Scientist: A binder has to bury greasy side chains without stranding the charged and polar groups around them, and this site has all three kinds. Our target is a DUF3658 domain-containing protein from Paraburkholderia domus, possibly just one domain of it, and the binder is a nanobody.

The target sequence is: MKKDLEGNRSSARSFALTPSQQGIVDKLDEPALREIDAAILKNVSQDWRKVAMVVGLAMLELKNRVRGIPDVFYSQRVTVLAEQGSIEASGDLMQMQQCEVRLRSRQ

The starting nanobody is: QVQLVESGGGLVQAGGSLRLSCAASGIIDSILRMGWYRQAPGKERELVAGIERFSDATYYADSVKGRFTISRDNAKNTVYLQMNSLKPEDTAVYYCAALVVFGDPIEYWGQGTQVTVSS

Computed backbone of the complex, before any changes:
Amino acid sequence: MKKDLEGNRSSARSFALTPSQQGIVDKLDEPALREIDAAILKNVSQDWRKVAMVVGLAMLELKNRVRGIPDVFYSQRVTVLAEQGSIEASGDLMQMQQCEVRLRSRQ
Amino acid sequence: QVQLVESGGGLVQAGGSLRLSCAASGIIDSILRMGWYRQAPGKERELVAGIERFSDATYYADSVKGRFTISRDNAKNTVYLQMNSLKPEDTAVYYCAALVVFGDPIEYWGQGTQVTVSS
Repeated sequence: MKKDLEGNRSSARSFALTPSQQGIVDKLDEPALREIDAAILKNVSQDWRKVAMVVGLAMLELKNRVRGIPDVFYSQRVTVLAEQGSIEASGDLMQMQQCEVRLRSRQ
Repeated sequence: QVQLVESGGGLVQAGGSLRLSCAASGIIDSILRMGWYRQAPGKERELVAGIERFSDATYYADSVKGRFTISRDNAKNTVYLQMNSLKPEDTAVYYCAALVVFGDPIEYWGQGTQVTVSS
């Protein structure tokens, strides 16, 4: 019975933040959240795009990204934006590699 | 870990063609995008072409549109860059890159392959 000490973060179930990560997130102020949301929106297009792609690009483009905040938090921000009606989502938002998003068209 | 191996560079005369290949291995299921960058002497590395894994969406730098074509062979986990109508200003080291997101975004890079276009 060899126990894996690093806990593997339950990698198969990584949608929730750890307590340590939540602590970092709790210290974010409103301007920091707006920067994250803006980076996300910048990478959503008129065409469907995987949430994982949007999140990855947003994280790469933020120059002063707060260390220790994982992709899961960015995916949670995508959920917030979709619930607010800023973007359209298709699929299960908790499955960021499967779920897709796009901008709402205004034509 | 993702390993990228480029091939296909070389010396070619202006107007000629080359095809670059980049084979990916390792945890390739997490790759979201692959692409090519280039760096000429004294210049910053710039995106040349990219292809998304799940949608086959492609993108190109303006300077190569109509001349270069990126493609992917999913069975071989390989991307190709077909470079036609080559110009001396295309001379650079060409790097393959792969974007992976698992907790954090990581870009993996190949070691580069030299492309030299002579007049």

Colleague: Every structure and binding outcome here comes from computation, not measurement. Numbering runs sequentially along each chain, without an antibody scheme. The starting nanobody has no reliably predicted position on the target.

Scientist: Does p.Leu99Val, in the binder's CDR3, leave affinity intact?

Colleague: No, predicted affinity drops. Valine is shorter than leucine and branches closer to the backbone, but neither version docks convincingly, so contacts cannot explain the difference. Leu99 stays.

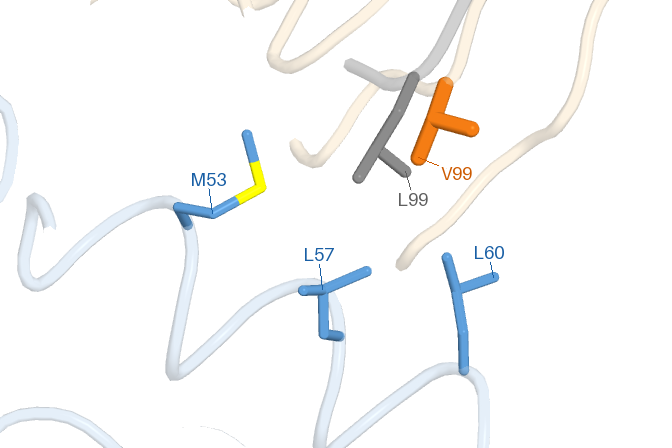
The p.Leu99Val substitution near target Met53, Leu57 and Leu60, with the old side chain in gray, the new one in orange and target residues in blue. In every panel, a dashed line is a polar contact in that particular model; the description keeps to bonds found in a majority of the models.

Scientist: Is p.Glu107Gly, further along CDR3, a stronger or a weaker binder than the starting design?

Colleague: A weaker one, by prediction. It removes a negative charge and allows the backbone more freedom, but again there is no dependable pose to interpret. We keep Glu107.

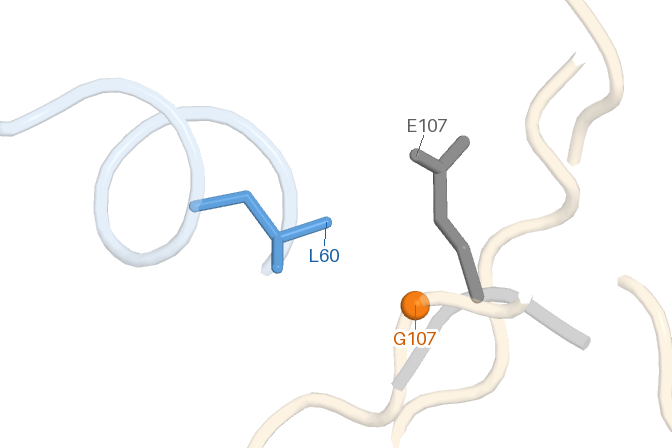
The p.Glu107Gly substitution, shown with target Leu60.

Scientist: After p.Gly103Asn, also in CDR3, does the binder attach better than before?

Colleague: Yes, it is predicted to attach better, and a credible pose appears. Binder Asn103 hydrogen-bonds to target Arg13 and rests against Pro70. It also makes backbone hydrogen bonds with target Asp71, including one between the two main chains. Glycine has no side chain to offer, whereas a small amide can both donate and accept hydrogen bonds, which plausibly anchors the loop. This becomes the working design.

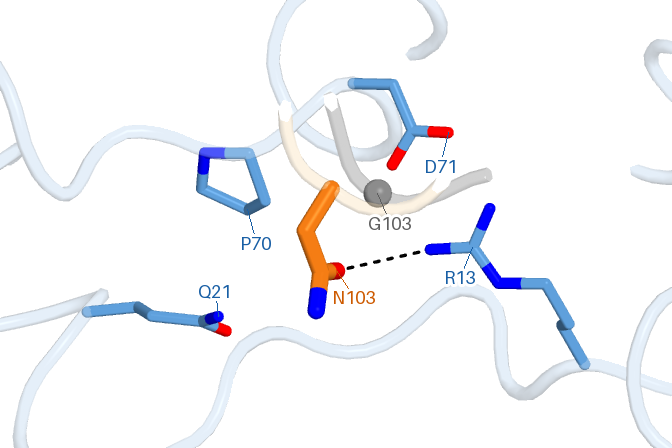
The p.Gly103Asn substitution with target Arg13, Gln21, Pro70 and Asp71.

Scientist: Does p.Asn103Lys weaken or strengthen the association?

Colleague: It weakens the predicted association greatly, and the pose becomes uncertain. Lysine is long and positively charged, and it cannot accept a hydrogen bond from target Arg13 as the amide can. Both its length and its charge may be unsuitable here. Asn103 stays.

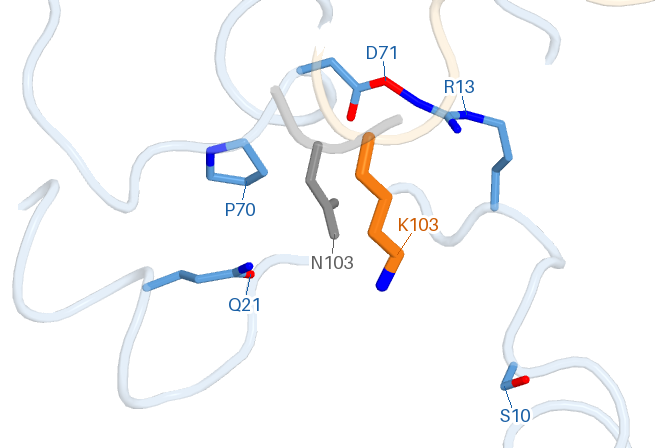
The p.Asn103Lys substitution with target Ser10, Arg13, Gln21, Pro70 and Asp71.

Scientist: Does affinity hold up with p.Phe54Tyr, in CDR2?

Colleague: Yes, predicted affinity is about the same. Binder Phe54 lies against target Lys50 and Gln97, while tyrosine keeps only the Lys50 contact. The added hydroxyl finds no hydrogen-bond partner on the target, so it seems to offer little. The working design retains phenylalanine.

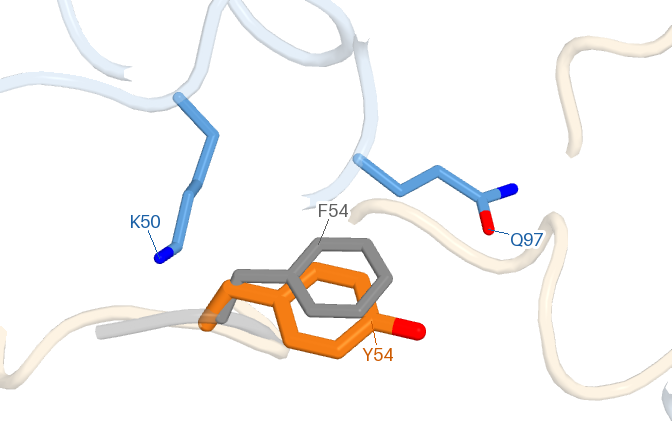
The p.Phe54Tyr substitution with target Lys50 and Gln97.

Scientist: Which describes p.Pro105Ser in CDR3, a stronger binder or a weaker one?

Colleague: A far weaker one in the model, with no trustworthy placement. Binder Pro105 sits against target Met59, Leu60 and Arg65. Its ring supplies nonpolar surface and restricts the backbone. Serine gives up both properties, and either could matter. Proline remains.

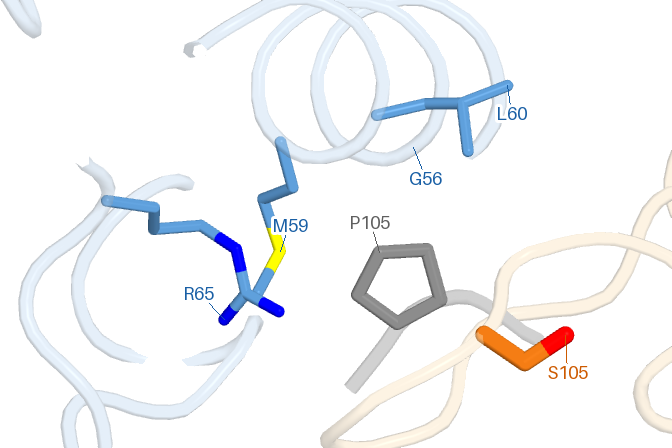
The p.Pro105Ser variant laid onto the earlier design's pose, with target Gly56, Met59, Leu60 and Arg65.

Scientist: Does the binder attach any better with p.Leu99Phe?

Colleague: No, it is expected to attach much less well, and it no longer docks convincingly. Binder Leu99 touches target Leu60 in the working design, and a rigid aromatic ring may not fit that space. The smaller valine also fared worse, though in a design without a settled pose, so leucine's particular size and shape may suit this position. We keep it.

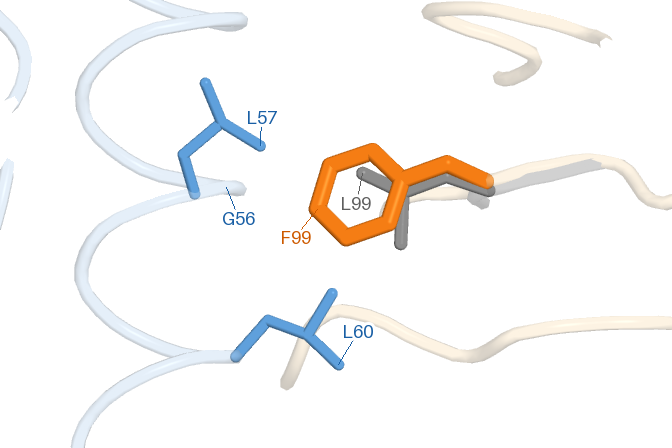
The p.Leu99Phe variant laid onto the earlier design's pose, with target Gly56, Leu57 and Leu60.

Scientist: What does p.Asp104Ser, in CDR3, do to the association?

Colleague: It weakens it sharply in the prediction, leaving no reliable pose. Binder Asp104 forms a salt bridge with target Arg65. Serine is polar but neutral and cannot replace that pairing of charges, which probably helps hold the loop in place. Asp104 stays.

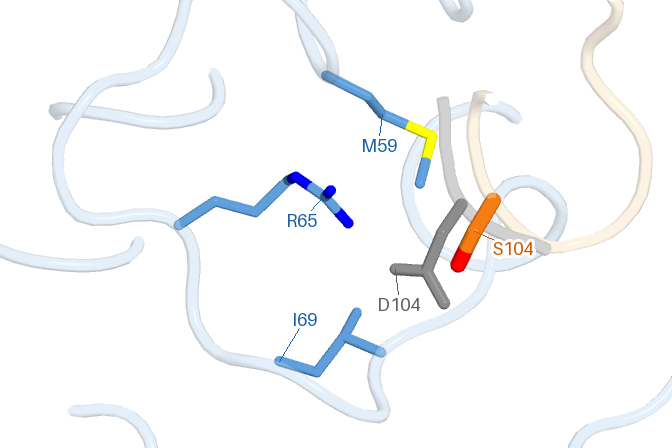
The p.Asp104Ser substitution with target Met59, Arg65 and Ile69.

Scientist: Over in CDR1, does p.Ser30Tyr preserve affinity?

Colleague: Predicted affinity actually increases. Binder Ser30 only grazes target Gln97, whereas tyrosine packs against it. The larger side chain seems to span a gap that serine leaves open, with a flat ring well suited to lying along a glutamine. Tyr30 joins Asn103 in the working design.

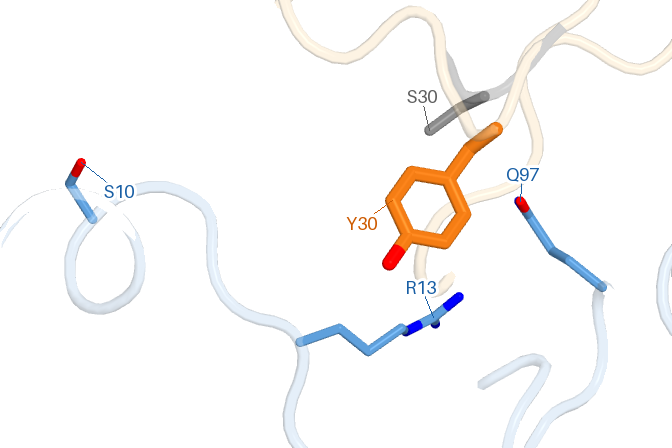
The p.Ser30Tyr substitution with target Ser10, Arg13 and Gln97.

Scientist: With Tyr30 present, does p.Pro105Ser give a stronger or a weaker binder?

Colleague: A much weaker one, as computed, though this time there is a pose to examine. Proline's contacts with target Leu60 and Arg65 vanish, and serine makes no lasting contact of its own. Binder Ile106 now meets target Met59 and Leu60, and binder Asp104 hydrogen-bonds to the backbone of target Gly68. Meanwhile, binder Asn103 loses its hold on target Arg13 and Pro70. These changes along the loop suggest that proline helps position its neighbors, so it stays.

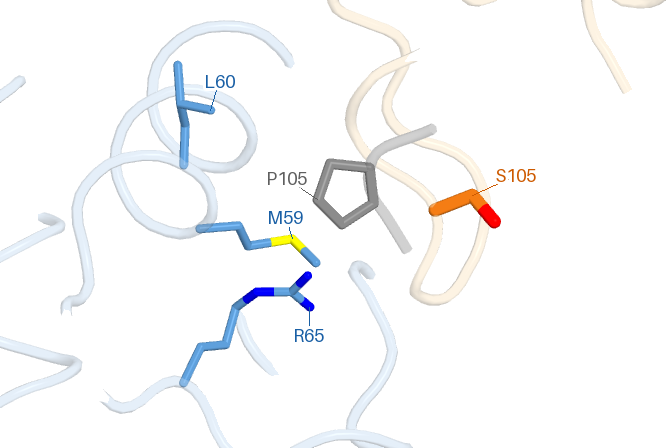
The p.Pro105Ser substitution with target Met59, Leu60 and Arg65.

Scientist: Is attachment better after p.Asn103Phe?

Colleague: No, modelled attachment is far poorer, and the binder cannot be placed with confidence. The phenyl ring cannot reproduce asparagine's side-chain hydrogen bond to target Arg13, and its bulk may disturb the backbone pairing with Asp71. We retain Asn103.

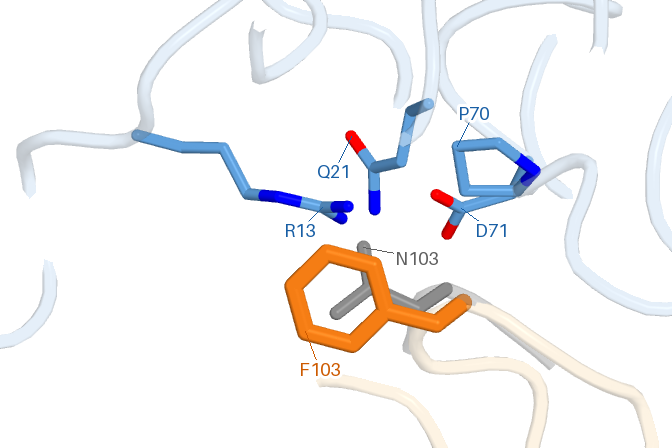
The p.Asn103Phe substitution with target Arg13, Gln21, Pro70 and Asp71.

Scientist: Does p.Leu32Phe, in CDR1, strengthen or weaken the association?

Colleague: It strengthens the predicted association. Binder Leu32 covers target Met53 and Gly56, and phenylalanine extends that coverage to Leu57 and Leu60. A glycine leaves room on a helix surface, which probably lets the broad ring settle among the nonpolar side chains.

The pose also shifts. Binder Tyr30 gains packing with target Ala52 and a hydrogen bond to Gln97, and binder Val101 reaches target Met59. In exchange, binder Glu52 leaves target Met53, binder Phe54 leaves target Lys50, and binder Asn103 leaves target Pro70. The benefit may therefore reflect the whole rearrangement. Phe32 is carried forward.

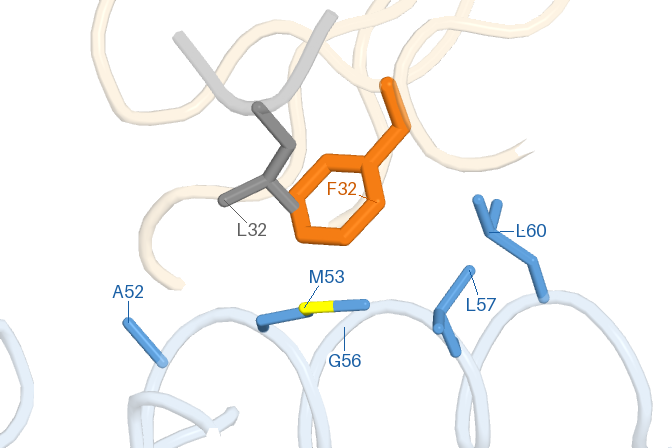
The p.Leu32Phe substitution with target Ala52, Met53, Gly56, Leu57 and Leu60.

Scientist: Is affinity intact after p.Phe102Tyr, in CDR3?

Colleague: Yes, it is predicted to be essentially unchanged. Binder Phe102 just brushes target Asp71, while tyrosine lies against target Arg13. Aromatic rings often pair well with arginine, but this contact brings no clear advantage. The working design keeps Phe102.

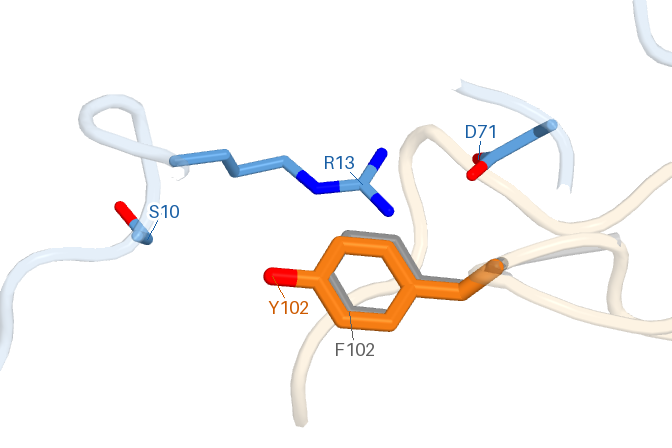
The p.Phe102Tyr substitution with target Ser10, Arg13 and Asp71.

Scientist: And next door, is p.Val101Ile a stronger or a weaker binder?

Colleague: A stronger one, according to the prediction. Isoleucine keeps valine's contacts with target Gly56, Met59 and Leu60 and also reaches Asp71. It adds one carbon while preserving the branch near the backbone, so it plausibly fills spare room.

The pose moves again. Binder Tyr30 gives up its packing on target Ala52 and its hydrogen bond to Gln97, but comes against Arg13. Binder Phe54 picks up target Lys50 and Ala52. Ile101 enters the working design.

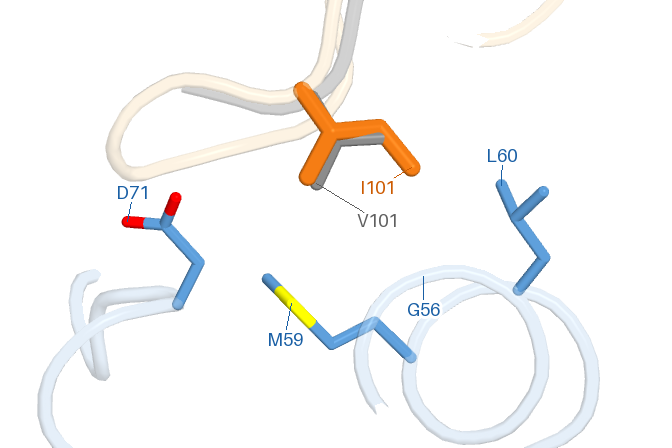
The p.Val101Ile substitution, with the old binder laid onto the new pose and target Gly56, Met59, Leu60 and Asp71 drawn.

Scientist: Does p.Asn103Leu make the binder attach better?

Colleague: No, it is predicted to attach far less well. In the working design, binder Asn103 hydrogen-bonds to target Arg13 and Gln21, touches Pro70 and makes its backbone bonds with Asp71. Leucine keeps only the Pro70 contact, adding packing on target Gly68 and a backbone hydrogen bond with Arg65.

Binder Phe102 takes over the main-chain pairing with target Asp71 but leaves Arg13, and binder Pro105 leaves target Met59. New contacts from binder Tyr30 to the target Arg13 backbone, and from binder Phe54 to target Gln97, do not compensate. Leucine is close to asparagine in size, so bulk alone seems a poor explanation. Taken with glycine, lysine and phenylalanine, it points to a need for the compact amide. Asn103 stays.

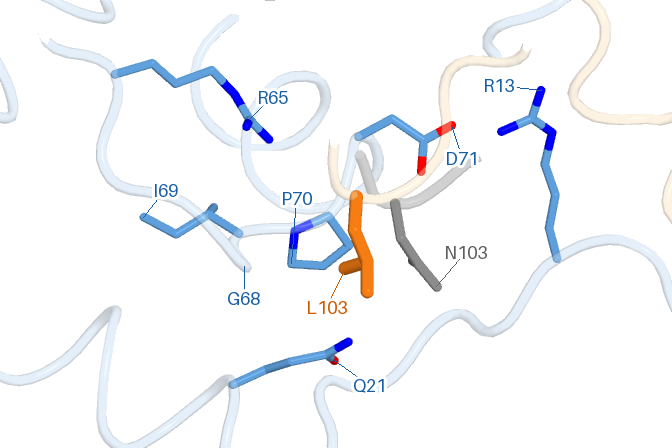
The p.Asn103Leu substitution with target Arg13, Gln21, Arg65, Gly68, Ile69, Pro70 and Asp71.

Scientist: Does the reversion p.Tyr30Ser weaken or strengthen the association?

Colleague: It weakens it in the model. Binder Tyr30 packs against target Arg13 and Gln97, while serine keeps no stable contact. Binder Asp29 and Phe54 pick up contacts with target Gln97, and binder Phe102 pairs with the backbone of target Asp71. However, binder Asn103 loses that main-chain pairing, along with its contacts to target Arg13 and Pro70. The tyrosine may thus support the CDR3 arrangement as well as adding its own surface, and we keep it.

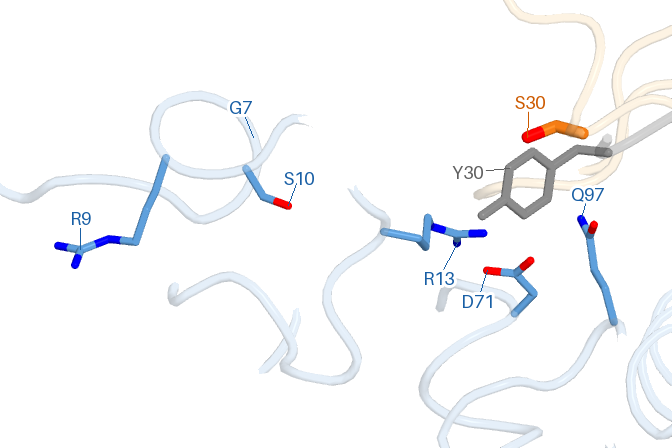
The p.Tyr30Ser substitution with target Gly7, Arg9, Ser10, Arg13, Asp71 and Gln97.

Scientist: Which design comes out best overall?

Colleague: The one carrying p.Ser30Tyr/p.Leu32Phe/p.Val101Ile/p.Gly103Asn. It is predicted to bind far better than the starting nanobody, and its interface is modelled with confidence.

Its sequence is: QVQLVESGGGLVQAGGSLRLSCAASGIIDYIFRMGWYRQAPGKERELVAGIERFSDATYYADSVKGRFTISRDNAKNTVYLQMNSLKPEDTAVYYCAALVIFNDPIEYWGQGTQVTVSS

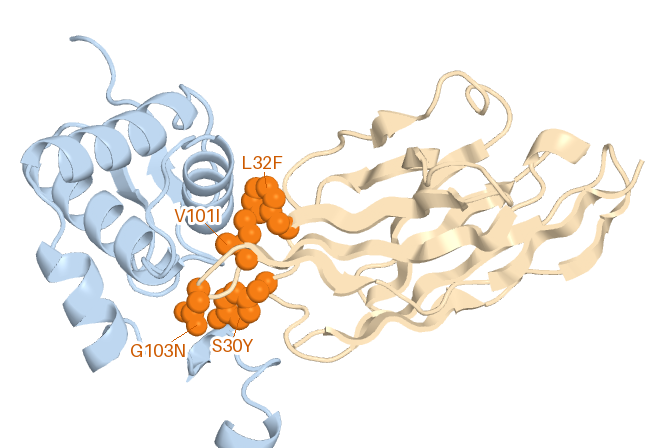
The whole final complex, with the target in pale blue, the binder in pale orange and side chains that differ from the start as orange spheres.

Scientist: So what does this target want from a binder?

Colleague: The predictions favor well-fitted nonpolar side chains over the target's helical patch of Met53, Gly56, Leu57, Met59 and Leu60. On the binder, that means an aromatic ring at 32, leucine at 99, isoleucine at 101 and proline at 105.

Beside that patch, they favor specific polar partners. Binder Asn103 provides a small amide for target Arg13 and Gln21, with backbone pairing to Asp71, and binder Asp104 provides a negative charge for target Arg65. Binder Tyr30 lies against target Arg13 and Gln97. Binder Arg53 also hydrogen-bonds to target Gln97, though no variant tests its importance. At binder positions 54 and 102, phenylalanine and tyrosine do about equally well.

The predictions argue against glycine, lysine or a greasy side chain at binder position 103, serine at 30, 104 or 105, and valine or phenylalanine at 99. Glycine at 107 is also disfavored, though without a structural explanation. Extra size appears to help where it reaches uncovered target surface, provided the polar contacts of CDR3 survive.